# Shaping a nanobody against a YlxR domain

A lysine on a loop of the target meets both a negative charge and a cluster of hydrophobic side chains on the starting nanobody. That target is a YlxR domain-containing protein from Nesterenkonia.

Target sequence: MVPVRTCVGCRRRVEQGDVVRLALAPEAAEPDVDRSPGRRREASQPGRVVVDAAGRMPGRGAWIHPEQECFDTAVRRKAFSRAFRRPVSVESLSFDDVEAAARSRRRS

Starting nanobody: EVQLVESGGGVVQPGGSLRLSCAASGFTSDIEFAYWYRQAAGIERELIASIDEDDDPDYVDSVKGRFTISRDNSENTMYLQMNSLRAEDTGLYYCAALFDGIPVYNAGSLYWGQGTLVTVSS

Here is the predicted structure of the unmutated complex.
């Protein structure tokens, strides 16, 4: 039985094989972070969204069609922050990354 | 200049309640996504509650059932109702927000308040 997922771009429910999983990159432990009480630090970095081609990364996932329209819609509507329930950054995520993950899965 | 300003912090006994407010000024658009963070002494800042554009909230387990996040875009303000407060809820509470029409690509698009102190002591 194939899991069904909602594409964060177009909002349609589809079989998991039709969509690419995204996840938040693991945050390294913050050994150098100043944790002194009362000090204000620059804002915590938003979670960094990456492609999870193998589907093995821990934590909450989001799924998207490897289609430009879905990617553009998701960016425009802040669908990644909504899906992950926290502020996230997509500065390092491109449509090419999503498309490449989809091609790799088909070949495997 | 664009600002988020928290208010409503204070000293309260265990089991008490507080309502935190976070007012946005200098913005030309509505709050789209809103967040509350807290920071206890010696601990990194943690996200405790979020609310999306459809007023769909989410909470970490430690506050679920006790805290309620909400917003009022007619006042460009978000809130955190805190009930059944415990000593471990003591800390600085920060609001943060993303605004409608401001791009998400910019890591600096998240706006932060200055924090309001909540002290829960017997």
């Amino acid at each position: 039985m194939v899991p069904v997922r909602t594409c964060v771009g177009c909002r349609r429910r589809v079989e998991q094989g039709d969509v690419v999983r995204l996840a938040l990159a693991p945050e390294a432990a913050e050994p150098d972070v100043d944790r002194s009480p009362g000090r204000r630090r620059e804002a915590s970095q938003p979670g960094r969204v990456v492609v999870d081609a193998a589907g093995r990364m821990p934590g909450r996932g989001a799924w998207i069609h490897p289609e430009q329209e879905c990617f553009d819609t998701a960016v425009r509507r802040k669908a990644f922050s909504r899906a992950f329930r926290r502020p996230v950054s997509v500065e390092s995520l491109s449509f090419d990354d999503v498309e490449a993950a989809a091609r790799s899965r088909r070949r495997s | 200049e664009v600002q988020l300003v928290e208010s409503g912090g204070g000293v309260v006994q265990p089991g008490g309640s507080l309502r935190l407010s976070c007012a946005a000024s200098g913005f030309t658009s509505d709050i789209e996504f809103a967040y509350w963070y807290r920071q206890a002494a010696g601990i990194e800042r943690e996200l405790i509650a979020s609310i999306d554009e459809d007023d769909d909230p989410d909470y970490v387990d430690s506050v679920k059932g006790r805290f309620t996040i909400s917003r009022d875009n007619s006042e460009n303000t978000m809130y955190l109702q805190m009930n059944s407060l415990r000593a471990e809820d003591t800390g600085l509470y920060y609001c943060a927000a993303l605004f409608d029409g401001i791009p998400v690509y910019n890591a600096g698009s998240l706006y932060w308040g200055q924090g309001t102190l909540v002290t829960v002591s017997s």

Every structure and outcome here reflects a computed view of the interface, and none is a laboratory measurement. Residues are numbered sequentially along each chain, without an antibody numbering scheme. Each round makes replacements in the reference, the best design so far, and compares the variant with it.

## Round 1: L110->Y

Is the effect of L110->Y on affinity positive, negative, or null? Strongly negative, by prediction. In CDR3, L110 rests against the target's P87, while the tyrosine variant has no reliable binding pose. The larger ring may be hard to accommodate in this setting, and the start remains the reference.

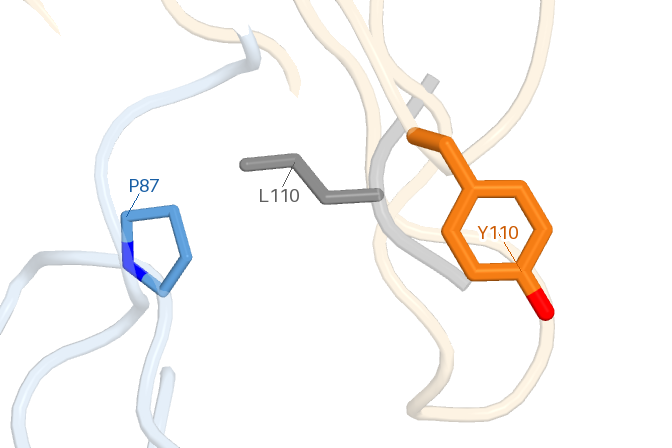
L110->Y is overlaid on the reference pose near target P87, with the old side chain gray, the new one orange and the target blue. Here and below, any dashes link polar atoms that lie close in one sampled model; the description keeps to bonds found in a majority of the models.

## Round 2: E53->D and L110->Y

Does pairing E53->D with L110->Y reduce affinity? No, predicted affinity increases, and this variant becomes the reference. In CDR2, the shorter D53 keeps the salt bridge to target R82 but stops packing against it. Y110 lies against target P87 and adds hydrogen bonds to S81 and the V88 backbone.

Elsewhere, binder Y105 leaves target V75 to pair with the V90 backbone and lean on E91, while binder D52 loses its salt bridge to target R85. Only E53->D separates this variant from the previous one, so the shorter acid may allow a fit that accommodates the tyrosine.

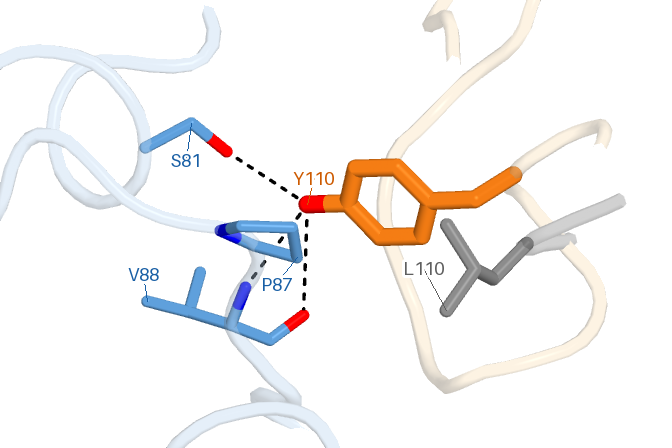
L110->Y is shown with target S81, P87 and V88.

## Round 3: D56->A

How does D56->A change affinity? The prediction is a steep drop. In CDR2, D56 holds target R85 through a salt bridge and a backbone hydrogen bond. The alanine variant cannot be placed with confidence, plausibly because a methyl group offers the arginine no countercharge.

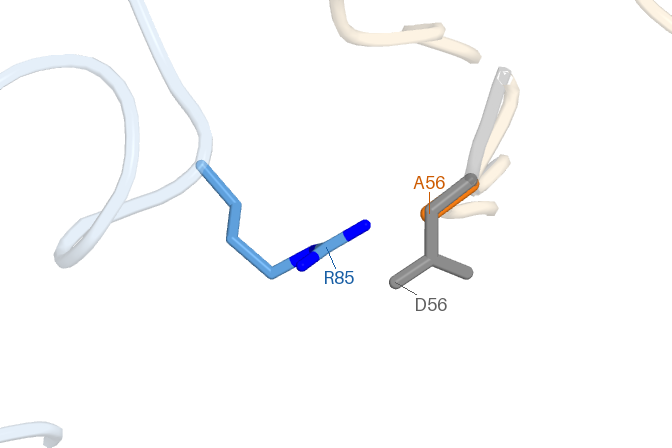
D56->A is overlaid on the reference pose beside target R85.

## Round 4: V104->L

Would V104->L be a step backward? Yes, modelled binding worsens greatly. V104 in CDR3 nestles against target K78 and V88, and leucine leaves no convincing pose. Both side chains are hydrophobic, so size or shape is the likelier problem.

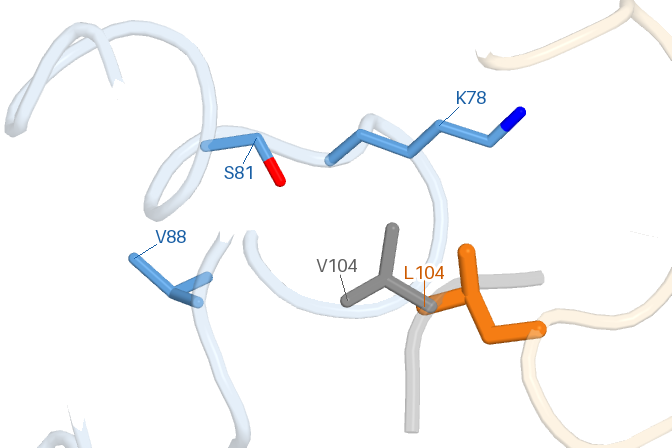
V104->L is overlaid on the reference pose among target K78, S81 and V88.

## Round 5: D56->E

Can the D56->E variant out-bind the reference? No, it is predicted to fall far short. Glutamate retains the charge that pairs with target R85, yet the pose becomes uncertain. Together with the alanine result, this suggests that aspartate's short reach matters along with its charge.

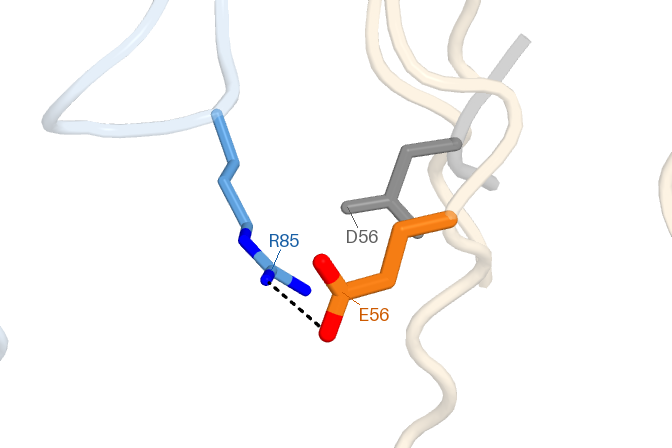
D56->E is shown beside target R85.

## Round 6: G101->K

If G101->K were made, would binding suffer? No, it is expected to hold about steady, and the reference keeps glycine. This CDR3 residue only grazes target K78, and lysine finds no lasting partner. Neighboring binder D100 gains a backbone hydrogen bond to K78, without evident benefit.

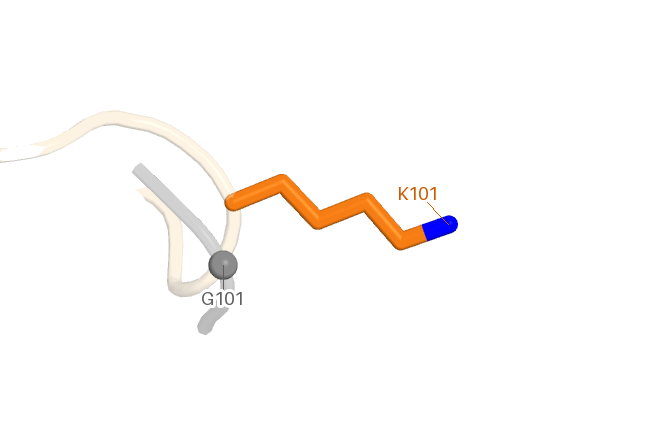
G101->K is shown with no target residue close enough to draw.

## Round 7: P103->D

Is the effect of P103->D positive, negative, or null? Negative for predicted affinity. The CDR3 proline brushes target K78, whereas aspartate makes no stable contact. Binder Y105 trades packing against target E91 for K78 and V90, and binder Y110 reaches target P46. Binder F99 also loses its backbone hydrogen bond to K78, so proline may help by holding the loop in shape.

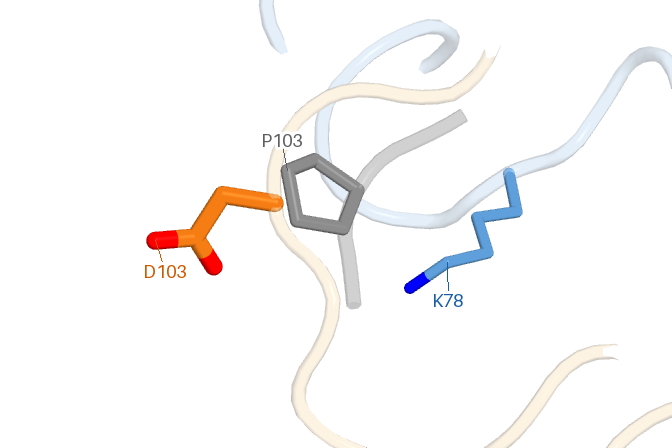
P103->D is shown near target K78.

## Round 8: F33->M and P57->G

Do F33->M and P57->G reduce affinity? Yes, computed affinity falls sharply. F33 in CDR1 presses on target K78 and S81, while P57 in CDR2 skims target R85. The variant has no dependable pose. Losing the flat ring, loosening the backbone with glycine, or both could be responsible.

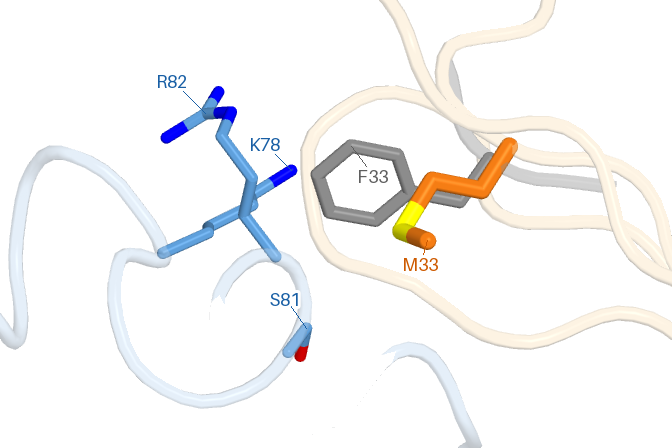
F33->M is overlaid on the reference pose with target K78, S81 and R82.

## Round 9: G101->E and Y110->F

How do G101->E and Y110->F change affinity? They are predicted to lower it greatly, leaving the pose unresolved. Phenylalanine lacks the hydroxyl of Y110, which hydrogen-bonds to target S81 and the V88 backbone. That loss is a plausible cause, but glutamate also adds bulk and charge where glycine grazes target K78, so the blame cannot be assigned.

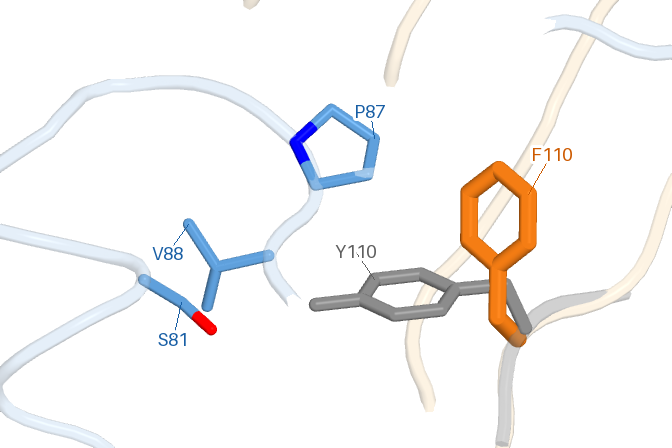
Y110->F is overlaid on the reference pose with target S81, P87 and V88.

## Round 10: V104->F

Would V104->F set this binder back? Yes, predicted binding is much worse. Valine's fit against target K78 and V88 gives way to an uncertain pose. As with leucine, the space seems too tight for a larger hydrophobic group.

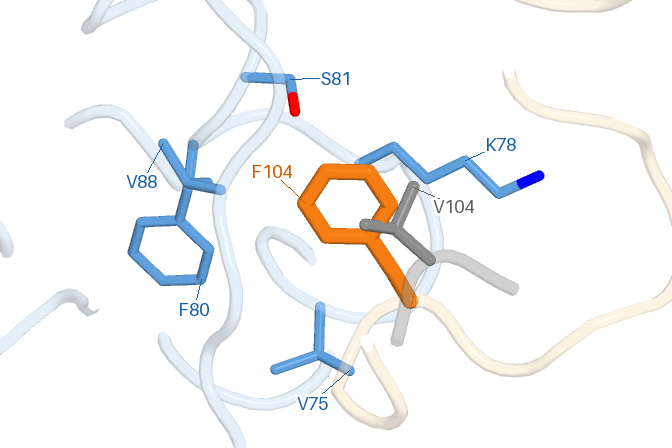
V104->F is shown among target V75, K78, F80, S81 and V88.

## Round 11: Y105->R and N106->Y

Can a variant with Y105->R and N106->Y out-bind the reference? No, the prediction puts it far behind. In CDR3, Y105 makes backbone hydrogen bonds along target S89, V90 and E91. Binder N106 hydrogen-bonds to E91, and both residues pack against it. No reliable pose survives, and either replacement could be disrupting this pairing.

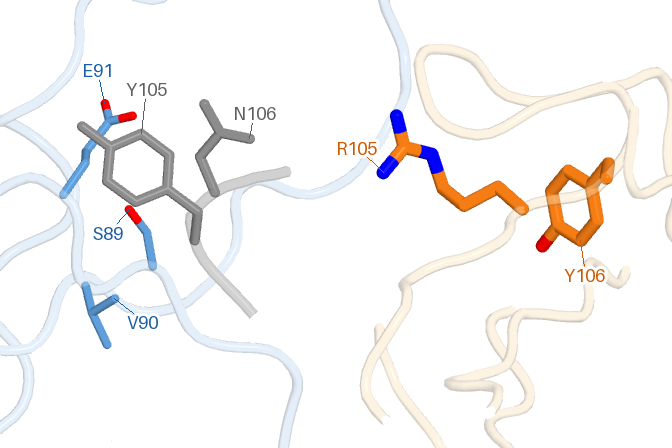
Y105->R and N106->Y are overlaid on the reference pose along target S89, V90 and E91.

## Round 12: F33->D

If F33->D were made, would binding suffer? Yes, modelled binding suffers badly. The ring lies against target K78 and S81, and with aspartate the nanobody has no settled placement. An acid might seem suited to a nearby lysine, but this position probably needs a broad nonpolar surface.

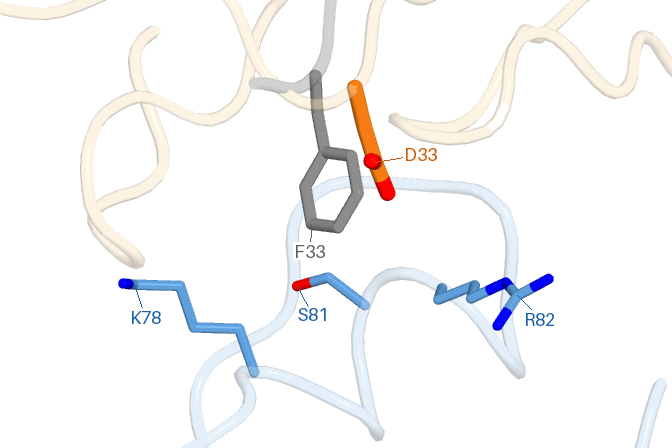
F33->D is shown with target K78, S81 and R82.

## Round 13: Y35->E and Y105->I

Is the joint effect of Y35->E and Y105->I positive, negative, or null? Strongly negative for computed affinity. Y35 in CDR1 rests on target R86 and P87, and Y105 in CDR3 on target E91. The variant lacks a trustworthy pose, perhaps through lost aromatic packing at either site or both.

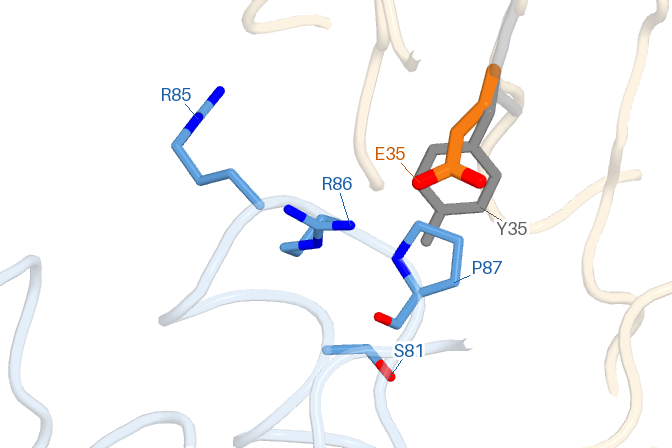
Y35->E is overlaid on the reference pose with target S81, R85, R86 and P87.

## Round 14: Y105->R

Does Y105->R alone reduce affinity? Yes, predicted affinity plunges, and the pose is uncertain even with binder N106 intact. Arginine could in principle make the same backbone bonds to target S89, V90 and E91, so the ring's packing against E91 may be what steadies them.

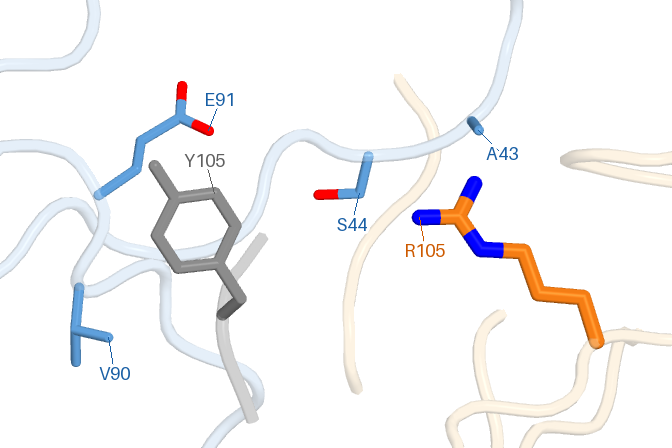
Y105->R is overlaid on the reference pose with target A43, S44, V90 and E91.

## Round 15: P57->A

How does P57->A change affinity? It is predicted to raise it, and A57 joins the reference. Proline makes only glancing contact with target R85 and alanine has no steady partner, so contacts do not explain the gain. Releasing proline's backbone constraint may let CDR2 settle more comfortably.

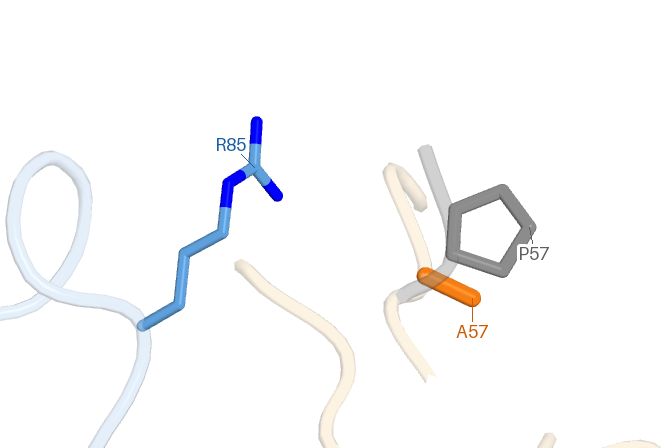
P57->A is shown near target R85.

## Round 16: D100->E

Would D100->E be a step backward? No, it is a step forward in predicted binding, and it is kept. Both acids sit at the edge of contact with target K78, so the contacts offer no clear explanation. The longer side chain might place this CDR3 charge more favorably near the lysine.

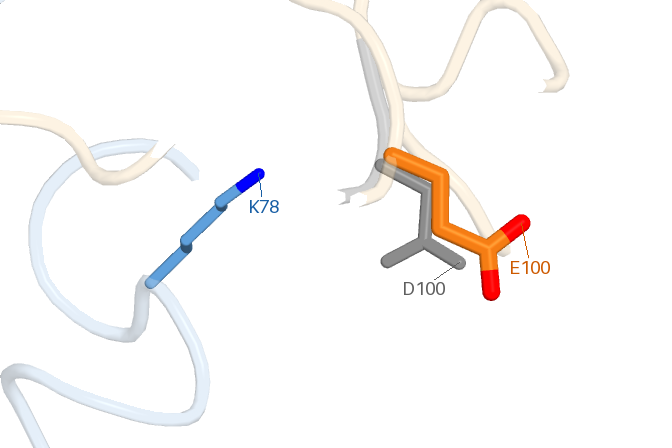
D100->E is shown near target K78.

## Round 17: Y35->H

Can the Y35->H variant out-bind the reference? No, it is expected to fall far short. Tyrosine lies against target R86 and P87, while histidine yields no credible pose. Its smaller, more polar ring probably cannot supply the same packing.

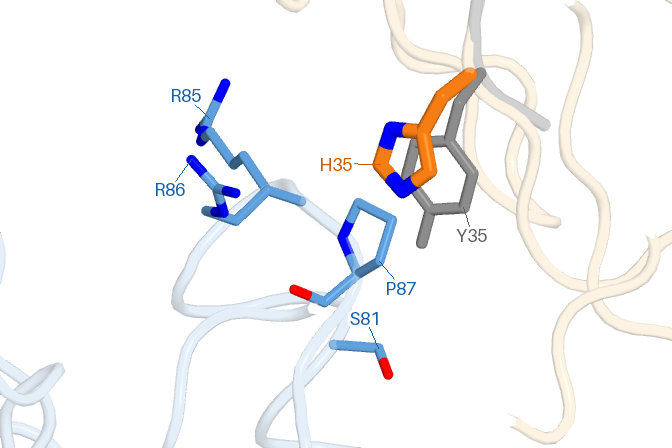
Y35->H is overlaid on the reference pose with target S81, R85, R86 and P87.

## What this target wants

The best design is the round 16 variant, carrying E53->D, P57->A, D100->E and L110->Y. It ranks far above the start, and its interface is predicted with moderate confidence.

Final nanobody: EVQLVESGGGVVQPGGSLRLSCAASGFTSDIEFAYWYRQAAGIERELIASIDDDDDADYVDSVKGRFTISRDNSENTMYLQMNSLRAEDTGLYYCAALFEGIPVYNAGSYYWGQGTLVTVSS

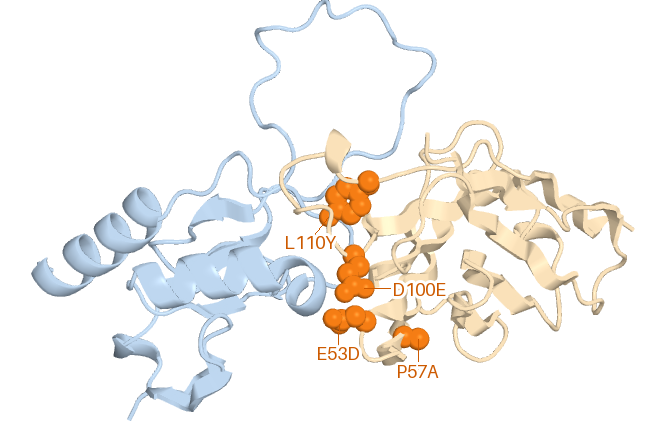
The final complex shows the target in pale blue and the binder in pale orange, with side chains that differ from the start as orange spheres.

The predictions favor acids facing the target's basic residues: binder E32 pairs with K78, D53 with R82, and D58 with R60. They also prefer aspartate to alanine or glutamate at binder position 56, although its bridge to target R85 is not among the final contacts.

For packing, they favor binder F33 against target K78, S81 and R82, binder Y35 against target R86 and P87, and a compact V104 against target K78 and V88. Binder Y105 runs along the target backbone from S89 to E91. Binder Y110 reaches target P87 and V88, but is favored only alongside D53. At the binder's margins, A57, E100 and P103 are preferred.

The predictions argue against enlarging binder V104, putting a charge in place of F33, P103 or Y105, or shrinking Y35 to histidine. Even a chemically similar replacement can be costly at these packed sites, so the favored side chains match the target in shape as well as chemistry.